The target is a heart-like fatty acid-binding protein from the lamprey Lethenteron reissneri. The site is a largely hydrophobic patch on its helices, bordered by loops and a stretch of strand, and the binder is a nanobody of 118 residues.

Target sequence: MAVKALNGTWDLQGSENLLPYVQAIGNNFDAFKSVLGPSNKYIQIISIDGEHVTIESTTNIHSTAFTGKLNAENEEVTLDNRKVKSIVSVDGGKLLHVQKWGDAVNTIVREVRDGKLYATYTIGNVVMKRSFQKIR

Starting nanobody: QVQLVESGGGLVQAGGSLRLSCAASGSTSSIEYMGWYRQAPGKERELVAAIIVGSGRTYYADSVKGRFTISRDNAKNTVYLQMNSLKPEDTAVYYCAALLRGSRGLYWGQGTQVTVSS

Predicted complex (target, then binder):
């Protein structure tokens, strides 16, 4: 019920702590290119249907997606070209997305409040927060 | 808010050099990132070189590594792009960009044309 509110197409409205997060996920040019690209366009497309989940990230030049079943490990290639092991799960009205590569763990928590999507990205002691407006 | 003004573009023969400047004014104390981007006709604007204001760390696209150098004068809030060994493929409009702490995205300059003749 509450997690189905995440379904839709979401347009990025703002980011908090973006630069420290970009440095933490990959201190290299690919990380900066993928996150600090020429356009401020960043679209999240979320589809949750039963146990099947798709989370697509789209810029004006590149798209990637997690596709898989809840609570199952899947391989995912991120926008900044990391090959990660991912598990997506539901906790109440929140969608949890854990990505692991090497010794690194990035945790993404998504939830909807007042019709807006909020996403919190955590790696180590670094926390980035993003907000999105629904466009469809 | 921040305003960015690029200068230093022009016409140069292959193998030549140019130095681009980008002067920042306004809320400059909040700048945490500055980058040089370029856009060739019919192509997407792409990141060329970046500098992190706090640490001074620099990053370069493979196509310009060893030829281009980004630097910053902290006192003047000015970032530079020294472009050496220029190739016709470097022909583009070069844009300065800045990320302010807490902002939604990049602030952009108006661009400066660089044309490299063969």
């Amino acid at each position: 019920m509450a997690v189905k509110a995440l379904n839709g197409t979401w347009d990025l409205q703002g980011s908090e702590n973006l630069l420290p997060y970009v440095q933490a996920i990959g201190n290299n040019f690919d990380a900066f290119k993928s996150v600090l690209g020429p356009s401020n366009k960043y679209i999240q497309i979320i589809s949750i249907d039963g146990e099947h989940v798709t989370i697509e990230s789209t810029t004006n030049i590149h798209s990637t997606a997690f596709t898989g079943k809840l609570n199952a490990e899947n391989e995912e290639v991120t926008l900044d070209n990391r090959k990660v092991k991912s598990i997506v799960s539901v906790d109440g009205g929140k969608l949890l997305h854990v990505q692991k590569w090497g010794d690194a763990v990035n945790t993404i928590v998504r939830e909807v409040r007042d019709g807006k999507l909020y996403a919190t990205y955590t790696i180590g002691n670094v926390v980035m927060k993003r907000s999105f407006q629904k466009i469809r | 808010q921040v305003q960015l003004v690029e200068s230093g573009g022009g016409l140069v023969q292959a193998g030549g050099s140019l130095r681009l400047s980008c002067a920042a004014s306004g809320s400059t104390s909040s700048i945490e990132y500055m980058g040089w981007y370029r856009q060739a006709p019919g192509k997407e604007r792409e990141l060329v070189a970046a500098i992190i204001v706090g640490s001074g760390r620099t990053y370069y696209a493979d196509s310009v590594k060893g030829r281009f150098t980004i630097s910053r004068d902290n006192a003047k809030n000015t970032v530079y792009l020294q472009m050496n060994s220029l190739k016709p493929e470097d022909t583009a409009v070069y844009y300065c960009a800045a990320l302010l702490r807490g902002s939604r995205g990049l602030y952009w300059g108006q661009g400066t044309q660089v044309t490299v003749s063969s």

Every structure and outcome here reflects how a predictive model sees the interface, and none is a laboratory measurement. Residues are numbered sequentially along each chain, not by an antibody scheme.

At the start, the binder's Glu32 and Tyr33 in CDR1 and Ile52 and Tyr59 in CDR2 gather around the target's Leu19, Phe32 and Leu36. Framework residues cover the target's Phe29 and Pro38, while CDR3 reaches its Gln13 and Asn40. Each trial makes one replacement in the best design so far and is judged against that design.

Trial 1, Arg104Gly in CDR3, is predicted to improve binding. The arginine lies against the target's Gln13 and hydrogen bonds to it, whereas the glycine forms a backbone-to-backbone hydrogen bond with the target's Ser15. The binder's Leu106 gives up its backbone bond to the target's Asn40, and both it and the binder's Leu99 settle against the target's Leu36. Removing the side chain may let the loop trade polar contacts for hydrophobic ones. Gly104 is carried forward.

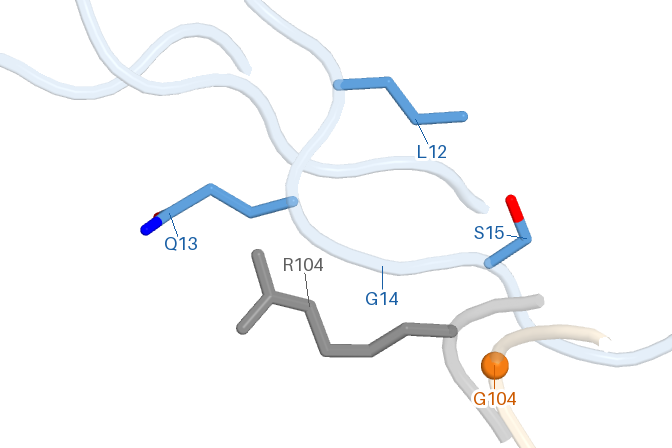
Arg104Gly, with the old side chain in gray, the new residue in orange and the target's Leu12, Gln13, Gly14 and Ser15 in blue. Each close-up shows one of several predicted models, with close polar atoms joined by dashes; the discussion ignores those that don't recur across predictions.

In trial 2, the CDR2 replacement Ile52Val is favored by the calculation. Both side chains touch the target's Leu19 and Phe32, so the contacts alone do not explain the gain. Valine keeps the branched, nonpolar character of isoleucine with one carbon fewer, and perhaps fits the space more comfortably. Val52 joins Gly104 in the best design so far.

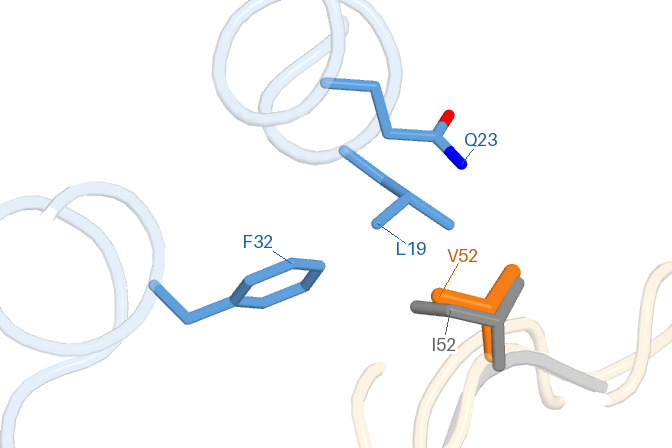
Ile52Val beside the target's Leu19, Gln23 and Phe32.

Trial 3 makes Gly104Tyr, which ranks worse. In the current design, the glycine only grazes the target's Ser15, Leu18 and Asn40, while the tyrosine lies along the target from Leu12 to Ser15. Added contact need not help: making room for the ring may cost CDR3 a shape that glycine permits. Glycine stays.

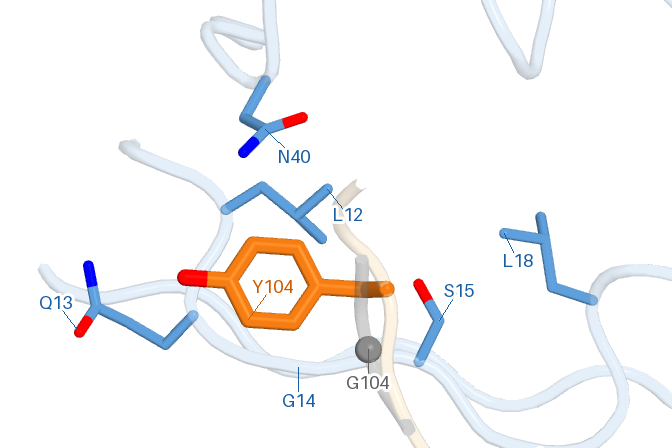
Gly104Tyr with the target's Leu12 to Ser15, Leu18 and Asn40.

Trial 4, Ser103Gly at the neighboring CDR3 position, underperforms badly in silico. The serine merely brushes the target's Ser15, yet without it the binder cannot be placed with confidence. So faint a contact hardly explains the loss. One possibility is that consecutive glycines from 102 to 105 leave the loop too flexible. Ser103 is kept.

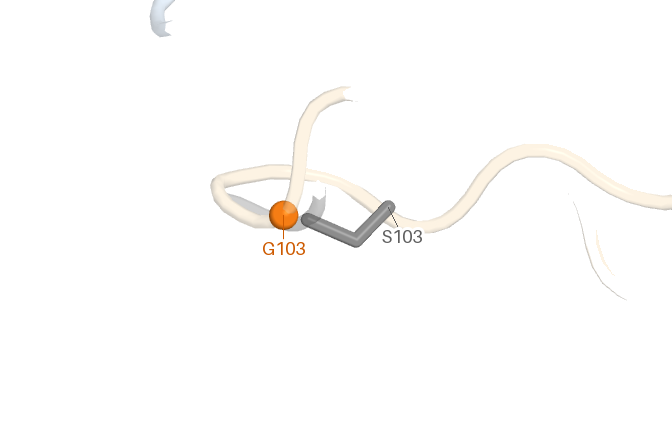
Ser103Gly, with the variant laid onto the earlier design's pose and no target residue near enough to draw.

With Arg57Lys in CDR2, trial 5 ranks about the same as the best design so far. Both side chains are long and positively charged, and both just skim the target's Asn27. Elsewhere the binder's Glu44 gains contact with the target's Asn60, to no evident benefit. The replacement is not adopted.

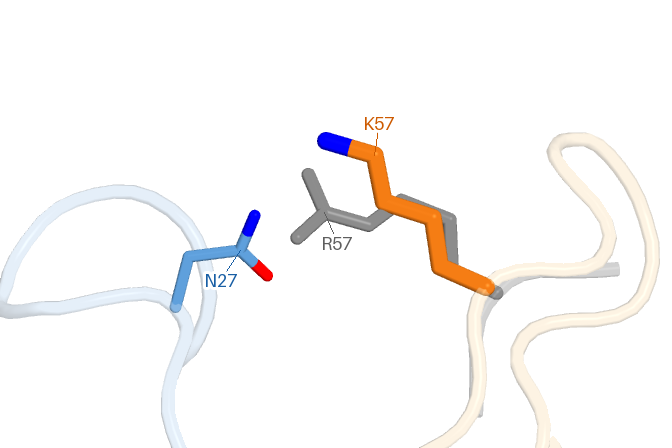
Arg57Lys near the target's Asn27.

Trial 6 introduces Val52Phe, and the calculation strongly disfavors it. Valine rests against the target's Leu19 and Phe32, but the phenylalanine variant yields no reliable arrangement of the complex. An aromatic ring matches these nonpolar neighbors chemically, so the likely problem is its size. Valine remains.

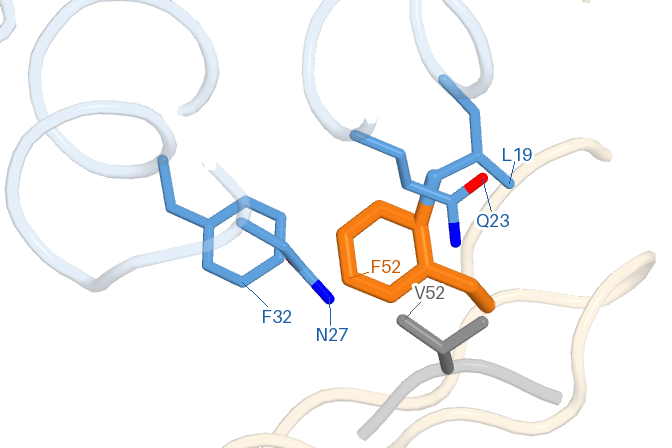
Val52Phe among the target's Leu19, Gln23, Asn27 and Phe32.

In trial 7, Arg57Ser outperforms the best design so far in silico. The arginine has only a glancing contact with the target's Asn27, and the serine has no consistent partner on the target, so no new interaction accounts for the gain. A short, neutral side chain may simply be easier to accommodate at the rim than a long, charged one. The design now carries Val52, Ser57 and Gly104.

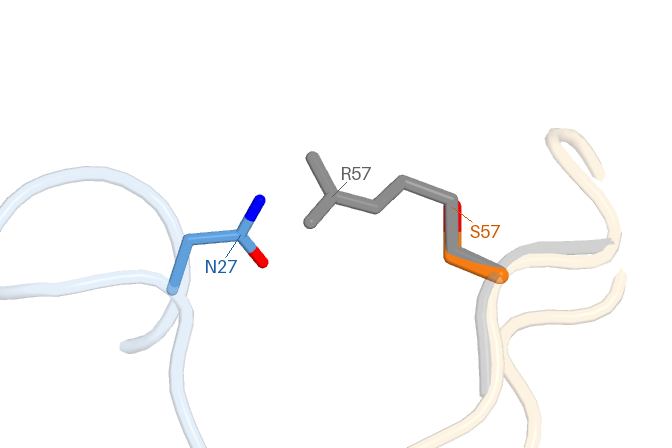
Arg57Ser and the target's Asn27.

Trial 8 restores the starting residue with Gly104Arg and ranks far worse. The glycine sits lightly by the target's Ser15 and Leu18. The returning arginine leans on the target's Gly14 without recovering its original hydrogen bonds to Gln13, so it seems to bring bulk and charge with little in return. Gly104 is retained.

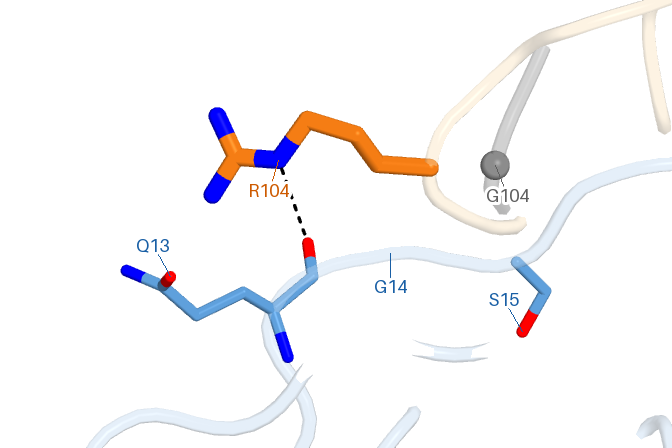
Gly104Arg alongside the target's Gln13, Gly14 and Ser15.

Val53Leu in CDR2, trial 9, leaves predicted binding essentially unchanged. Neither side chain keeps up any contact with the target, which probably explains why an extra carbon matters so little here, right beside the size-sensitive position 52. The design keeps Val53.

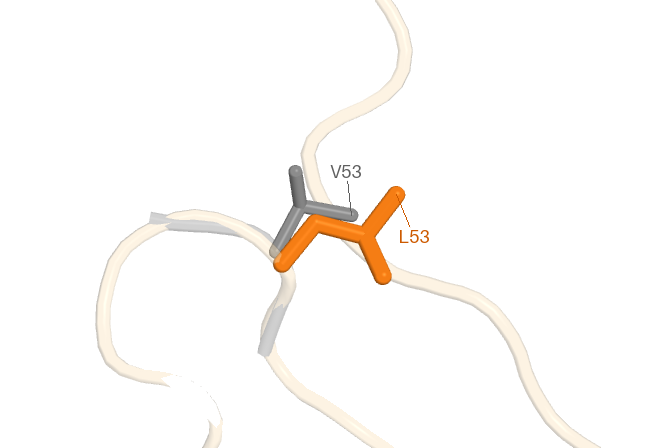
Val53Leu, with no target residue close enough to be shown.

Trial 10, Gly104Asp, is predicted to impair binding. In place of the glycine's faint contact with the target's Ser15 and Leu18, the aspartate presses against Gly14 and Ser15. A carboxylate is costly to remove from water, but neutral tyrosine and positive arginine also lose here, which suggests that charge is not the main issue. The replacement is dropped.

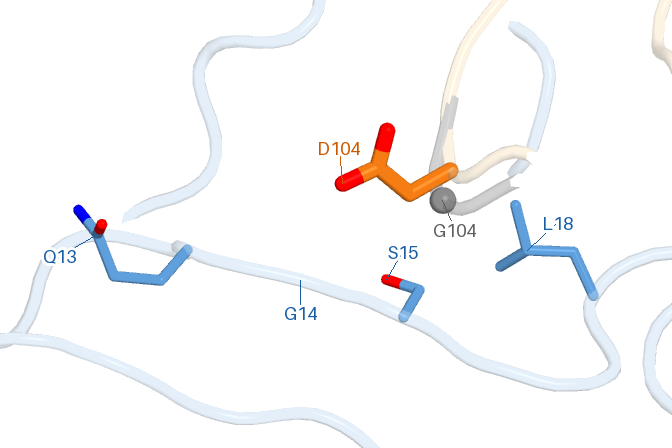
Gly104Asp with the target's Gln13, Gly14, Ser15 and Leu18.

In trial 11, Leu106Tyr in CDR3 is heavily disfavored by the calculation. The leucine nestles against the target's Leu36, a natural pairing of aliphatic side chains. With tyrosine, the binder's position on the target becomes uncertain. The longer, rigid side chain and its polar hydroxyl may not fit where leucine does, and Leu106 stays.

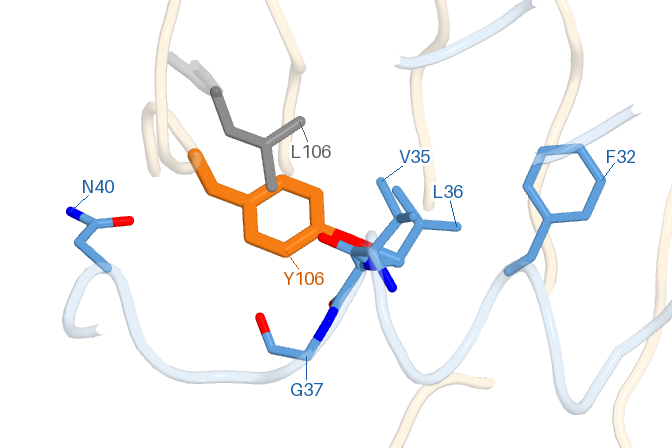
Leu106Tyr near the target's Phe32, Val35, Leu36, Gly37 and Asn40.

Trial 12 places Glu32Trp in CDR1, and the variant ranks far worse. The glutamate lies against the target's Leu19, presumably through the nonpolar stem of its side chain. Tryptophan might seem a better partner for a leucine, but no trustworthy model of the complex emerges. Its bulky ring system may crowd this edge of the site. Glu32 is kept.

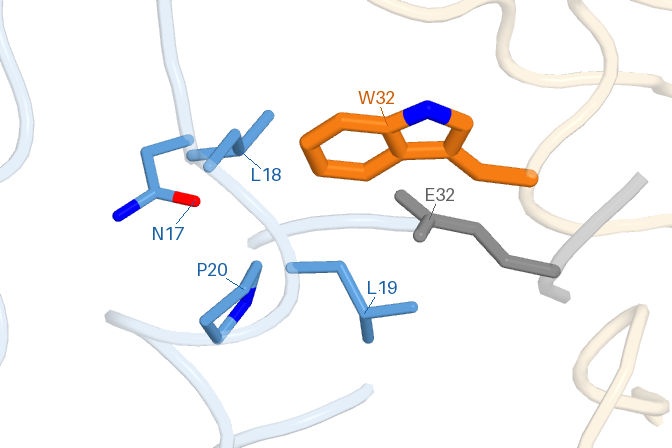
Glu32Trp beside the target's Asn17, Leu18, Leu19 and Pro20.

Gly104Ala, in trial 13, underperforms by a wide margin in silico. The glycine's light touch on the target's Ser15 and Leu18 gives way to alanine contacts with Leu12 and Gln13. The binder's Leu106 also regains the backbone hydrogen bond to the target's Asn40 seen at the start. Even a methyl group thus appears to push CDR3 back toward its earlier arrangement, and glycine holds its place.

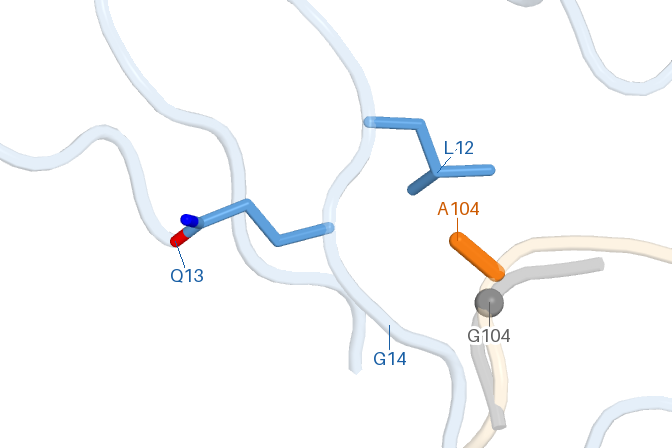
Gly104Ala, with the old binder laid onto the new pose, near the target's Leu12, Gln13 and Gly14.

Trial 14 reverses an earlier replacement with Val52Ile, which the calculation disfavors. Valine touches both Leu19 and Phe32 of the target, whereas isoleucine now reaches only Phe32, and the binder's Tyr33 picks up contact with Leu19. Together with the phenylalanine result, this suggests a tight space in which added bulk disturbs the fit. Val52 stays in the design.

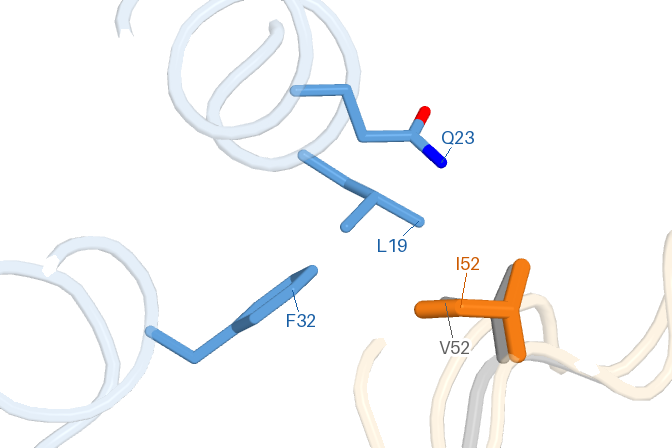
Val52Ile with the target's Leu19, Gln23 and Phe32.

In trial 15, Tyr33Ile in CDR1 is predicted to impair binding severely. Isoleucine keeps the tyrosine's contacts with the target's Phe32 and Leu36 and adds Leu19, and the binder's Gly102 gains a backbone hydrogen bond with the target's Ser15. In the framework, however, Tyr37 loses its packing against the target's Pro38, and Leu47 parts from the target's Phe32. The aromatic ring may help seat the whole binding face, and it is retained.

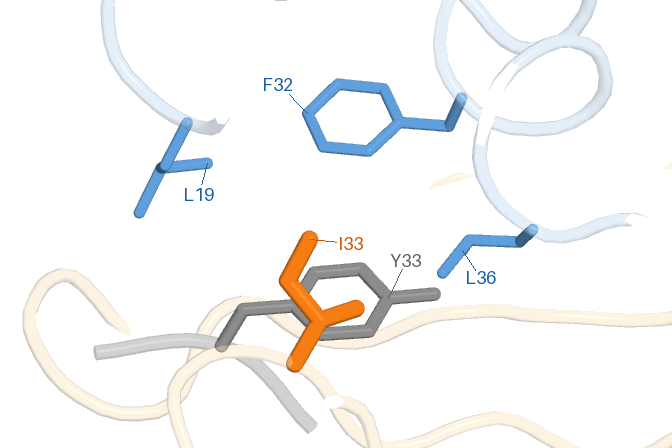
Tyr33Ile against the target's Leu19, Phe32 and Leu36.

Trial 16, Tyr59Ser in CDR2, ranks worse. The tyrosine hydrogen bonds to the target's Asn27 and spreads across Asn27, Asn28, Phe29 and Phe32, of which serine retains only Phe29. New contacts from the binder's Ala50 to the target's Phe32 and from the binder's Leu99 to the target's Leu19 apparently do not compensate. Serine offers a hydroxyl but lacks the ring's reach and surface, so tyrosine seems the better match and stays.

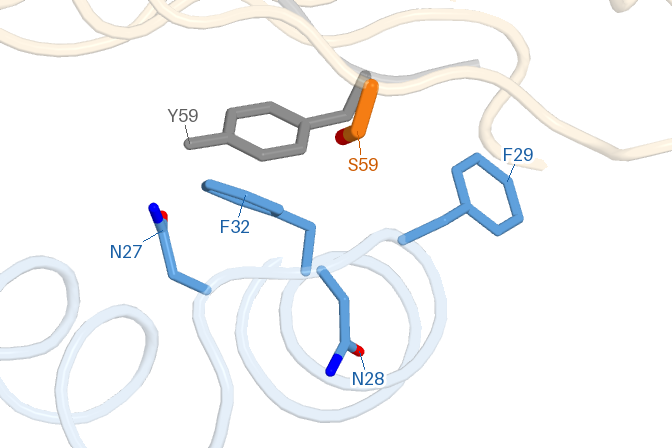
Tyr59Ser with the target's Asn27, Asn28, Phe29 and Phe32.

Trial 17 makes Glu32Ser, which underperforms in silico. The glutamate rests on the target's Leu19, while the shorter serine scarcely reaches it. Since tryptophan also loses here, the position may call for length and flexibility without great bulk. Glu32 remains.

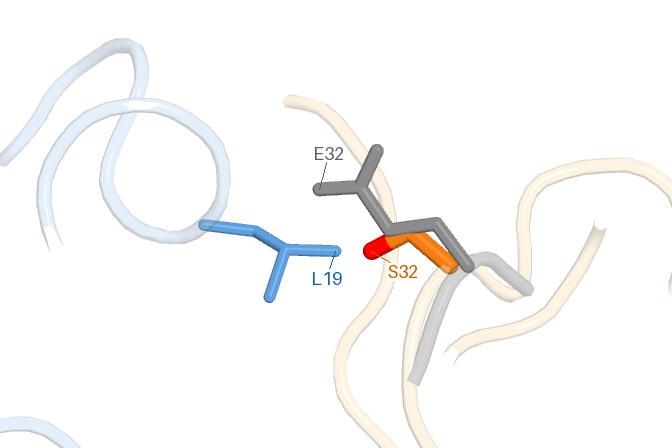
Glu32Ser next to the target's Leu19.

The best design overall is the one from trial 7, combining Ile52Val, Arg57Ser and Arg104Gly. It ranks far better than the starting nanobody, and its interface is predicted with moderate confidence.

Final sequence: QVQLVESGGGLVQAGGSLRLSCAASGSTSSIEYMGWYRQAPGKERELVAAIVVGSGSTYYADSVKGRFTISRDNAKNTVYLQMNSLKPEDTAVYYCAALLRGSGGLYWGQGTQVTVSS

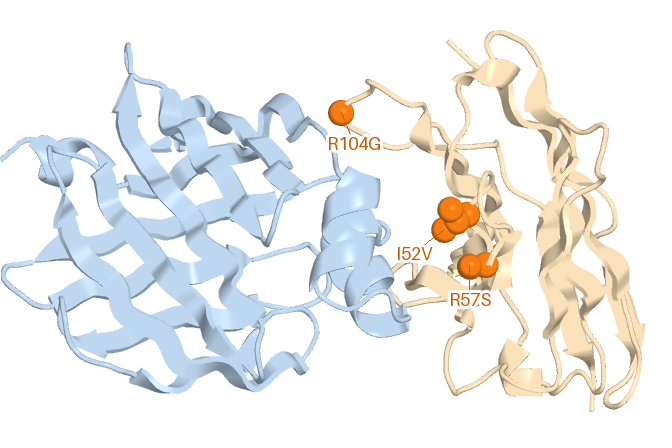
The whole final complex, with the target in pale blue, the binder in pale orange and the changed residues Val52, Ser57 and Gly104 as orange spheres.

Against this target, the predictions favor a binder that covers the hydrophobic patch of Leu19, Phe29, Phe32 and Leu36 with closely sized side chains. On the binder, that means tyrosine at 33 over the target's Phe32 and Leu36, and tyrosine at 59 to span both phenylalanines and hydrogen bond to the target's Asn27. It also means a compact valine at 52, leucine at 106, and a glutamate at 32 long enough to reach the target's Leu19.

Other parts of the modelled interface are not tested by replacement. The binder's Leu99 meets the target's Leu18 and Leu36. In the framework, Tyr37 hydrogen bonds to the backbone of the target's Leu36 and joins Arg45 and Trp108 around the target's Pro38. The binder's Leu47 and Ala61 cover the target's Phe29, and the binder's Glu44 hydrogen bonds to the target's Asn60.

At the margins, the predictions favor small residues: glycine at 104 over every alternative tried, and serine at 57 over arginine. They disfavor a further glycine at 103, large rings at 32, 52 or 106, and the loss of either tyrosine at 33 or 59. New contacts alone are a poor guide here, since several variants gain them and still rank worse.